Antibody Fv design against a DUF5622 protein

The target was a DUF5622 domain-containing protein from Acidilobales, possibly a single domain of it.

Target sequence: MGDRRNKVVFIFMGKGKGYLKVRLFRKRKEEDPDRVVVLGKVEKPLPGYQVIRLEELEAAVREKLEKA

Starting Fv: VH: QVQLVQSGAEVKKPGASVKVSCKASGYTSTDYFMSWVRQAPGQGIEWMGWIIPNLGLINYAQKVQGRVTMTTDRSTSTAYMDLRSLRSDDTAVYYCARRYTEIYDSSGYYPITEVWGQGTTVTVSS VL: DVVMTQSPLSLPVTLGQPASISCRSSQSLQDSYGNTYLNWFQQRPGQSPRRLIYKVSNRDSGVPDRFSGSGSGTDFTLKISRVEAEDVGFYYCMQEFQAPYTFGGGTKVEIK

Structure prediction before any mutation:
Amino acid sequence: MGDRRNKVVFIFMGKGKGYLKVRLFRKRKEEDPDRVVVLGKVEKPLPGYQVIRLEELEAAVREKLEKA
Amino acid sequence: QVQLVQSGAEVKKPGASVKVSCKASGYTSTDYFMSWVRQAPGQGIEWMGWIIPNLGLINYAQKVQGRVTMTTDRSTSTAYMDLRSLRSDDTAVYYCARRYTEIYDSSGYYPITEVWGQGTTVTVSS
Amino acid sequence: DVVMTQSPLSLPVTLGQPASISCRSSQSLQDSYGNTYLNWFQQRPGQSPRRLIYKVSNRDSGVPDRFSGSGSGTDFTLKISRVEAEDVGFYYCMQEFQAPYTFGGGTKVEIK
């Protein structure tokens, strides 16, 4: 069971591809497939939230998000 | 203004581990990349990885993956880089550096700033 | 991995004269919105690196206006309009477009 105060971040997928809203469970093990959970696709992030570009992510995480 | 102060120089033997600390002084937030790089004597700069403390996201350079752990202690505003199974070619000056992550609808709200630590010399010799 | 190639490796200059450093990336550093993630760093003797320029041409706070960056696609240039004694040291380009982040091999600027 992960941390109840999970963190939400928006991953920029590219122009015309929008963003993924992603929930991160910081206390889950790095190898846990549910540590990074896609909540949905959106056209715009919520104001005040962090945005990370897909290209900056670790390869396994990037590959998971590309399949979402 | 934030300053990053790193731990002192280390001399290690091959096979040992080193843990370098990087303490932020001044006002700080947790929505930043904390990056670690190294510079071997007379050579250029090599990126080792980053951590985003508030998100728990990590990205290790493949050359050190499996030997490195990057952590933070938010109560002390300190980041750590632990490098294990040291080899002579790990001899370098290790730097921490940080920059803010982008925040949606805040262009110009947080200045794009980058701060570097003073460096920590790690010498690995038999 | 994105390879960053700098030239020249050594750049002796006369005080008050211009200096120009070239950097080439093995692929485009531009995202789909047109932002280009190319930075320039200065490392004075015995000091840690200091970012001078981010996103090709934007000077960091406190960086003198004699430093300017330009370029597009894969070809980038750092210029110092009039070299001063404190400009001696190493200069590196660096890409933050994609991980792993990579640096050029460096250019040593020295007064002749």
């Amino acid at each position: 069971m992960g941390d109840r105060r999970n963190k939400v971040v928006f991953i920029f997928m590219g122009k015309g591809k929008g963003y993924l809203k992603v929930r991160l469970f910081r206390k889950r093990k790095e190898e846990d497939p549910d540590r990074v959970v896609v909540l949905g696709k959106v056209e715009k992030p919520l104001p005040g939230y962090q945005v990370i570009r897909l290209e900056e992510l670790e390869a396994a995480v990037r590959e998971k998000l590309e399949k979402a | 203004q934030v300053q990053l102060v790193q731990s002192g120089a280390e001399v290690k033997k091959p096979g040992a581990s080193v843990k370098v600390s990087c303490k932020a002084s001044g006002y700080t937030s947790t929505d930043y990349f904390m990056s670690w790089v190294r510079q071997a004597p007379g050579q250029g700069i090599e990126w080792m990885g980053w951590i985003i403390p508030n998100l728990g996201l990590i990205n290790y350079a493949q050359k050190v993956q499996g030997r490195v752990t990057m952590t933070t202690d938010r109560s002390t505003s300190t980041a750590y880089m632990d490098l294990r199974s040291l080899r002579s070619d790990d001899t370098a000056v290790y730097y921490c550096a940080r920059r803010y992550t982008e925040i949606y609808d805040s262009s110009g709200y947080y200045p794009i700033t980058e701060v570097w630590g003073q460096g920590t010399t790690v010498t690995v010799s038999s | 991995d994105v390879v960053m190639t700098q030239s020249p490796l050594s750049l002796p200059v006369t005080l008050g004269q211009p200096a120009s450093i070239s950097c080439r990336s093995s692929q485009s550093l531009q995202d789909s919105y047109g932002n280009t993630y190319l930075n320039w760093f200065q490392q004075r003797p015995g000091q840690s690196p200091r970012r001078l320029i981010y996103k090709v041409s934007n000077r960091d706070s406190g960086v003198p206006d004699r430093f300017s960056g330009s370029g597009s696609g894969t070809d980038f240039t750092l210029k110092i309009s009039r070299v001063e004694a404190e400009d001696v040291g190493f200069y590196y380009c660096m890409q933050e477009f994609q991980a792993p982040y990579t640096f050029g091999g460096g250019t040593k600027v020295e007064i002749k």

The site centred on target P45 to E58, a stretch spanning loop, strand and helix, with target K7, V9, F12, K15, L24 and R35 also involved. Numbering is sequential along each chain. All structures and binding outcomes here were computed, not measured. Each variant was built on the baseline, the best design up to that point.

The first variant paired heavy-chain F33N and Y104H. The phenylalanine grazed target E56, while the tyrosine lay against target P45 and made backbone hydrogen bonds with G48 and Y49. Per the prediction, the pair appeared to compromise binding severely. Heavy-chain N33 made no stable contact, and H104 touched target P45 and V51. Backbone bonds to target G48, Y49 and V51 disappeared, as did a hydrogen bond to Q50, suggesting that CDR-H3 had slipped, though neither mutation could be blamed alone.

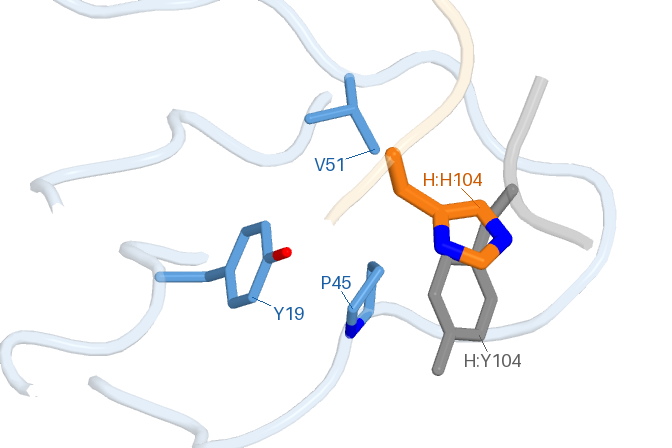
Heavy-chain Y104H with target Y19, P45 and V51 in blue, the old binder overlaid on the new pose, the old side chain gray and the new orange. The close-ups each come from a single predicted structure, whose polar contacts are dashed; the discussion ignores those that don't recur across predictions.

Heavy-chain I112G removed a CDR-H3 side chain that had no lasting target contact. Placed in the baseline, it shifted predicted binding unfavorably. Glycine made no contact either, so the cost may have come from a looser loop.

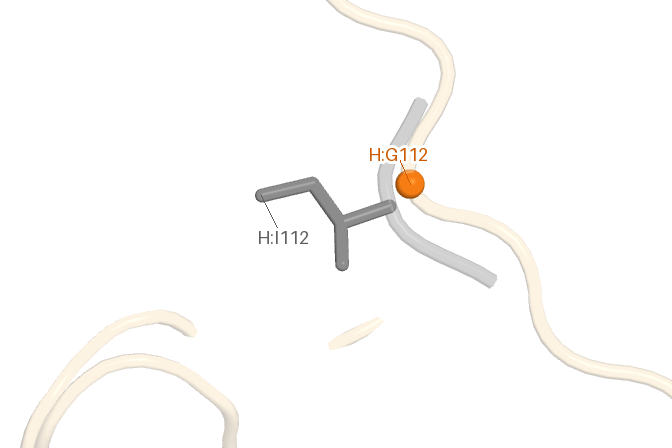
Heavy-chain I112G, with no target residue close enough to draw.

Heavy-chain D31L replaced a CDR-H1 aspartate resting against target Q50. The modelled variant looked like a worse binder than the baseline. Leucine still met Q50, and heavy-chain L55 gained target N6, but heavy-chain N54 lost its hydrogen bond to target Q50. A hydrophobic group may have unsettled this polar patch.

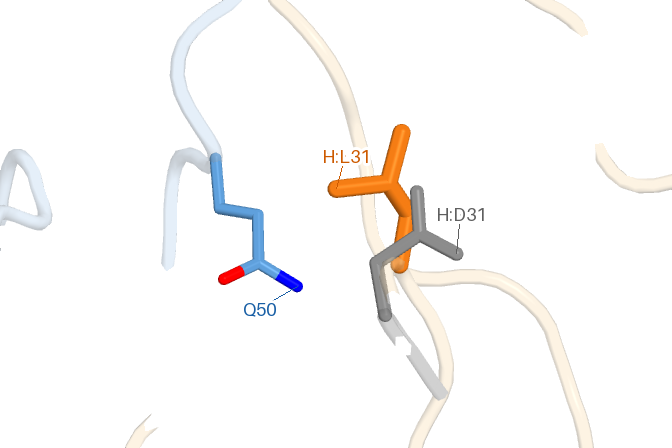
Heavy-chain D31L beside target Q50.

Heavy-chain D31E, D105E and S106G came together. The aspartates touched target Q50 and P47 respectively, and the serine had no regular partner. The trio was predicted to boost binding and became the baseline. Heavy-chain E31 kept target Q50, E105 only brushed target P47, and G106 stayed out of contact, leaving the gain unexplained.

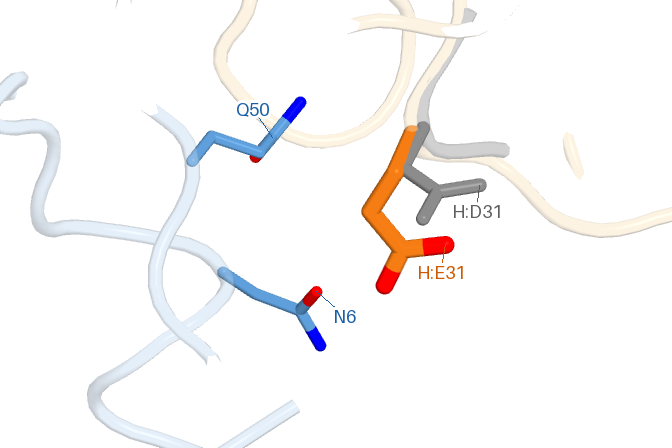
Heavy-chain D31E with target N6 and Q50.

Next came heavy-chain N54Y and G56E with light-chain Y33E. The asparagine hydrogen-bonded to target R26 and Q50, the glycine backbone to target R35, and the tyrosine covered target F12 and K15. These mutations shifted computed binding sharply for the worse. The backbone bonds survived and heavy-chain Y54 reached target N6, but the Q50 bond vanished, and light-chain E33 lost target K15. Either loss could have contributed.

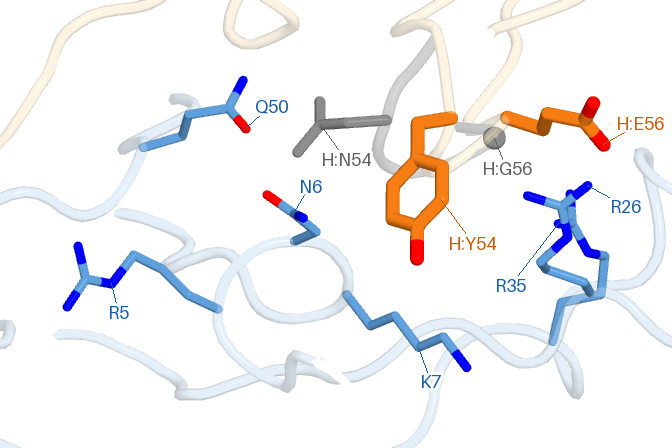
Heavy-chain N54Y and G56E among target R5, N6, K7, R26, R35 and Q50.

Heavy-chain Y100P altered a CDR-H3 residue with no persistent target contact. The variant looked like a better binder in the model and was carried forward. Proline also stayed off the target, but its ring restricts the backbone and may have steadied the loop's bound shape.

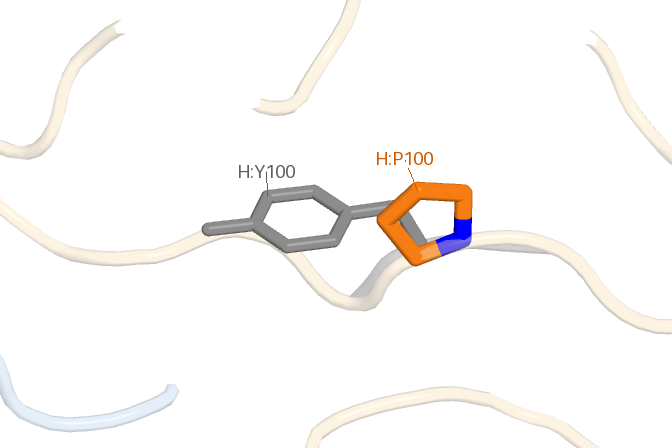
Heavy-chain Y100P, with no target residue in drawing range.

Heavy-chain Y104M and light-chain Y101N replaced the tyrosine on target P45 and the one hydrogen-bonded to target E56. Together they were predicted to compromise binding. Methionine kept the backbone bonds and lay along target P45, L46 and P47, whereas the short asparagine lost target E56, plausibly the costlier change.

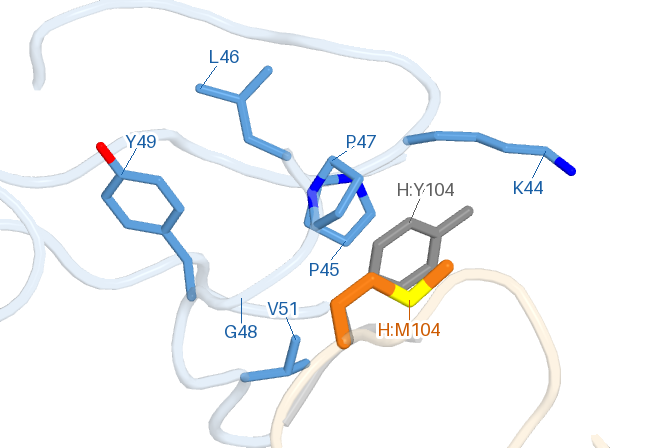
Heavy-chain Y104M with target K44 through Y49 and V51.

Heavy-chain F33Y and I103V changed a ring now touching target I52 and an isoleucine against target G48 and Q50. They left predicted binding about where it was and were not kept. Tyrosine traded target I52 for a hydrogen bond to E56, and valine retained only target G48, so gains and losses may have cancelled.

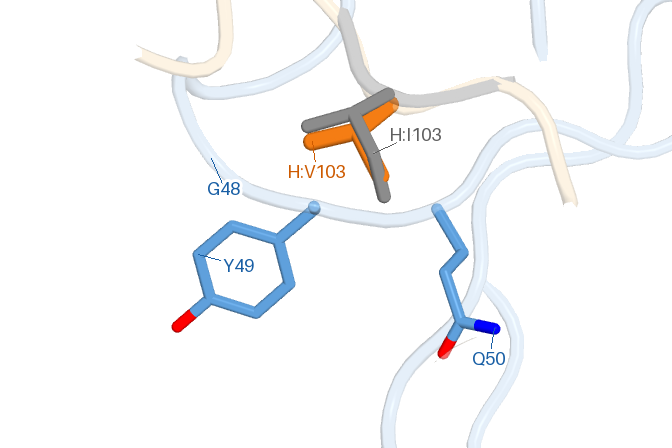
Heavy-chain I103V beside target G48, Y49 and Q50.

Light-chain Y37H replaced a tyrosine that both leaned on and hydrogen-bonded to target R53. The modelled variant looked neither better nor worse, and the baseline stood. Histidine kept the packing without the bond, while light-chain D31 gained contact with target R53, perhaps compensating.

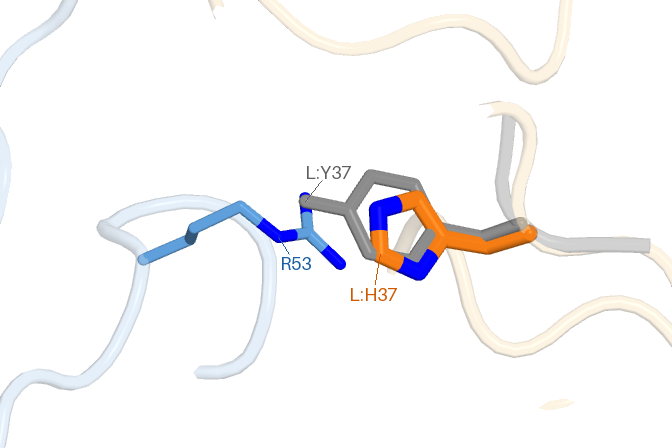
Light-chain Y37H beside target R53.

Heavy-chain L55A shortened a CDR-H2 leucine nestled against target K7, V9 and Q50. Per the prediction, binding suffered greatly. Alanine merely grazed target R26, and neighbouring heavy-chain N54 lost target N6, R26 and Q50. The leucine's hydrophobic bulk probably anchored this turn.

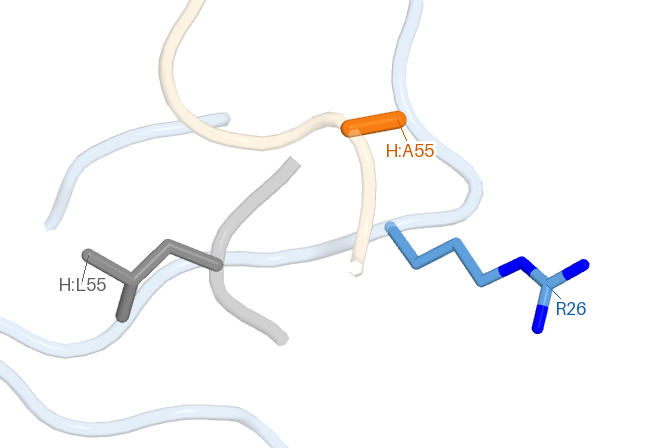
Heavy-chain L55A near target R26, with the old binder overlaid on the new pose.

Heavy-chain Y104F removed the hydroxyl from the ring on target P45. It left computed binding essentially unchanged and was not adopted. Phenylalanine preserved that contact and the backbone bonds while adding target K44, suggesting the hydroxyl was dispensable.

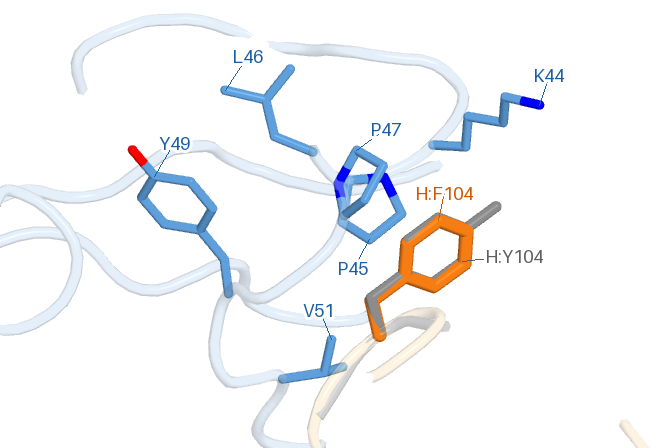
Heavy-chain Y104F with target K44 through P47, Y49 and V51.

Light-chain A99Y enlarged a CDR-L3 alanine that touched target E56 and shared a backbone bond with E55. The variant looked like a far worse binder in the model. The bond held, but tyrosine met target E58 instead of E56, and heavy-chain contacts with target N6 and E30 were lost. The ring may have pushed the partners out of alignment.

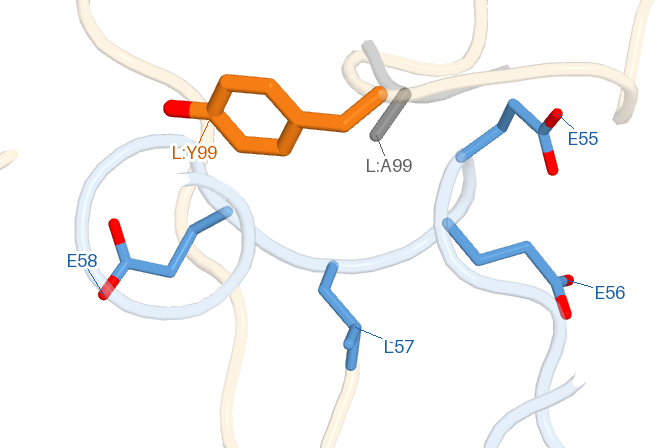
Light-chain A99Y with target E55, E56, L57 and E58.

Heavy-chain I103V was then combined with light-chain Y37F and A99I. The old residues contacted target G48 and Q50, R53, and E55 and E56, respectively. Predicted binding fell steeply. Valine lost target Q50, phenylalanine lost the hydrogen bond to target R53, and the new isoleucine added target L57. Since the valine and the loss of that bond had been tolerated in other variants, crowding at light-chain position 99 seemed the likeliest cause, though it was not isolated.

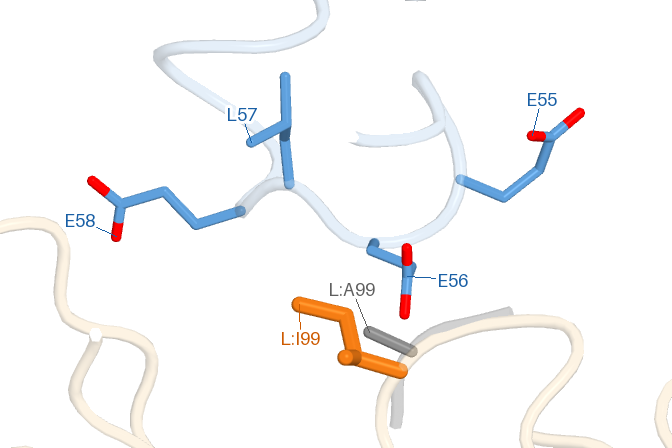
Light-chain A99I with target E55, E56, L57 and E58.

Heavy-chain E102N accompanied light-chain S32T and Y101K, at positions hydrogen-bonded to target V51, K15 and E56, respectively. In the baseline, they shifted modelled binding unfavorably. The first two bonds persisted, but lysine made no stable contact, and light-chain A99 also lost target E56. Positive charge alone apparently could not replace a well-placed tyrosine.

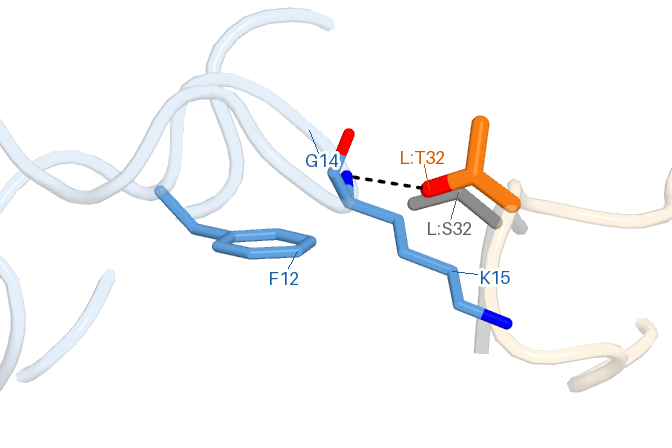
Light-chain S32T with target F12, G14 and K15.

Heavy-chain I58K replaced an isoleucine lying against target E30. The variant looked no better or worse in the prediction and was set aside. Lysine formed a salt bridge with E30, perhaps offset by heavy-chain Y60 losing that same glutamate and heavy-chain L55 losing target K7.

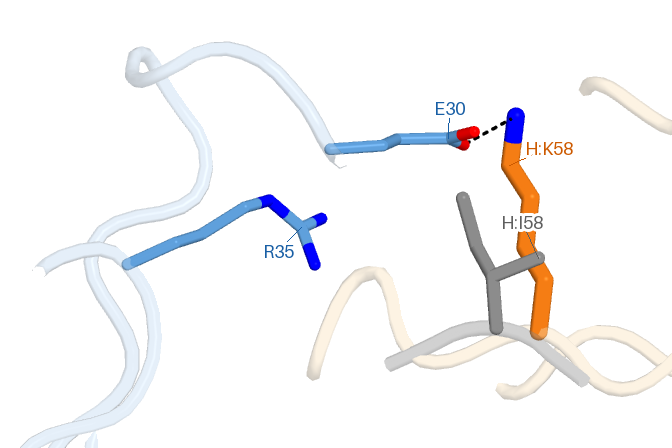
Heavy-chain I58K with target E30 and R35.

Heavy-chain I103L reshaped the side chain touching target G48 and Q50. Per the model, it appeared neutral, and the baseline stayed. Leucine held only target Q50, suggesting some latitude in aliphatic shape here.

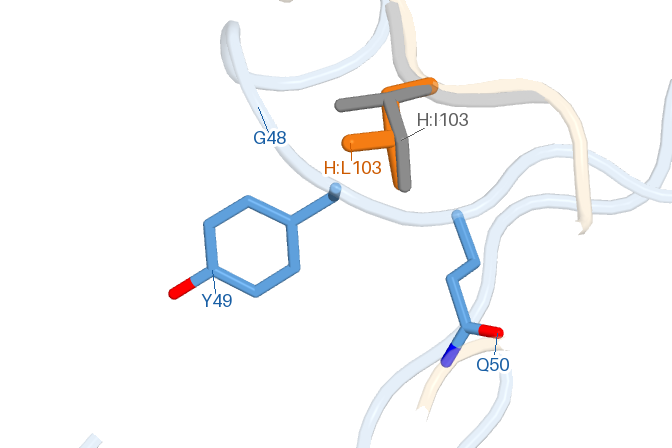
Heavy-chain I103L beside target G48, Y49 and Q50.

Heavy-chain E105D, a reversion, came with light-chain E96L. The first glutamate skimmed target P47, and the second bonded to target R53 through its backbone. The pair shifted predicted binding favorably and became the baseline. Aspartate settled against target P47, leucine kept the backbone bond, and heavy-chain N54 gained a hydrogen bond to the backbone of target R5. A closer fit or the removal of a charge may have helped, but the mutations were not tested separately.

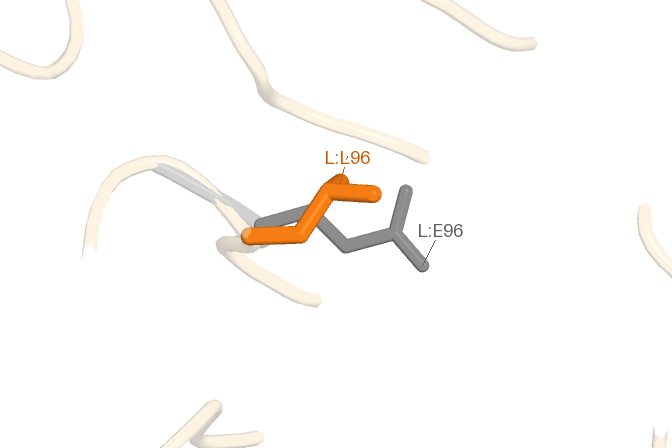
Light-chain E96L, with no target residue close enough to draw.

That variant was the best overall, carrying heavy-chain D31E, Y100P and S106G and light-chain E96L. It was predicted to bind far better than the starting Fv, with a confidently modelled interface.

Final Fv: VH: QVQLVQSGAEVKKPGASVKVSCKASGYTSTEYFMSWVRQAPGQGIEWMGWIIPNLGLINYAQKVQGRVTMTTDRSTSTAYMDLRSLRSDDTAVYYCARRPTEIYDGSGYYPITEVWGQGTTVTVSS VL: DVVMTQSPLSLPVTLGQPASISCRSSQSLQDSYGNTYLNWFQQRPGQSPRRLIYKVSNRDSGVPDRFSGSGSGTDFTLKISRVEAEDVGFYYCMQLFQAPYTFGGGTKVEIK

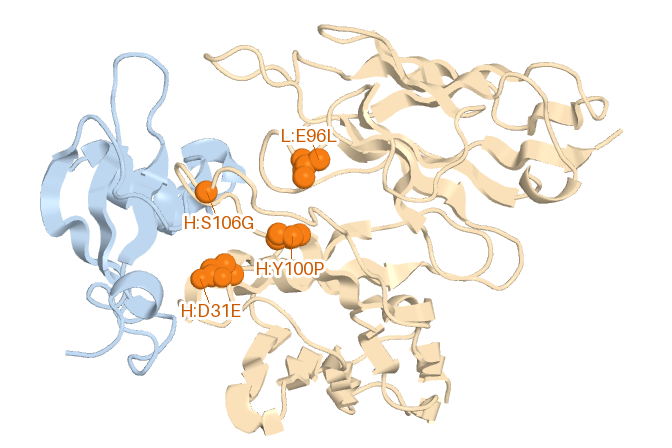
The final complex, with the target pale blue, the binder pale orange and side chains differing from the start as orange spheres.

Overall, the predictions favored backbone pairing of heavy-chain positions 102 and 104 with target V51, G48 and Y49, alongside a bulky hydrophobic heavy-chain L55 and polar neighbours for target Q50, namely heavy-chain N54 and an acidic residue at 31. Around target E55 and E56, they favored a small light-chain A99 and a hydrogen-bonding light-chain Y101, while the salt bridge from heavy-chain R99 went untested. Tyrosine or phenylalanine suited heavy-chain 104, isoleucine or leucine heavy-chain 103, and tyrosine or histidine light-chain 37. Away from the contacts, proline was preferred to tyrosine at heavy-chain 100. The predictions argued against trimming heavy-chain L55 or I112, placing leucine at heavy-chain 31, enlarging light-chain A99, and combinations that broke the CDR-H3 backbone pairing or the light-chain hydrogen bond to target E56.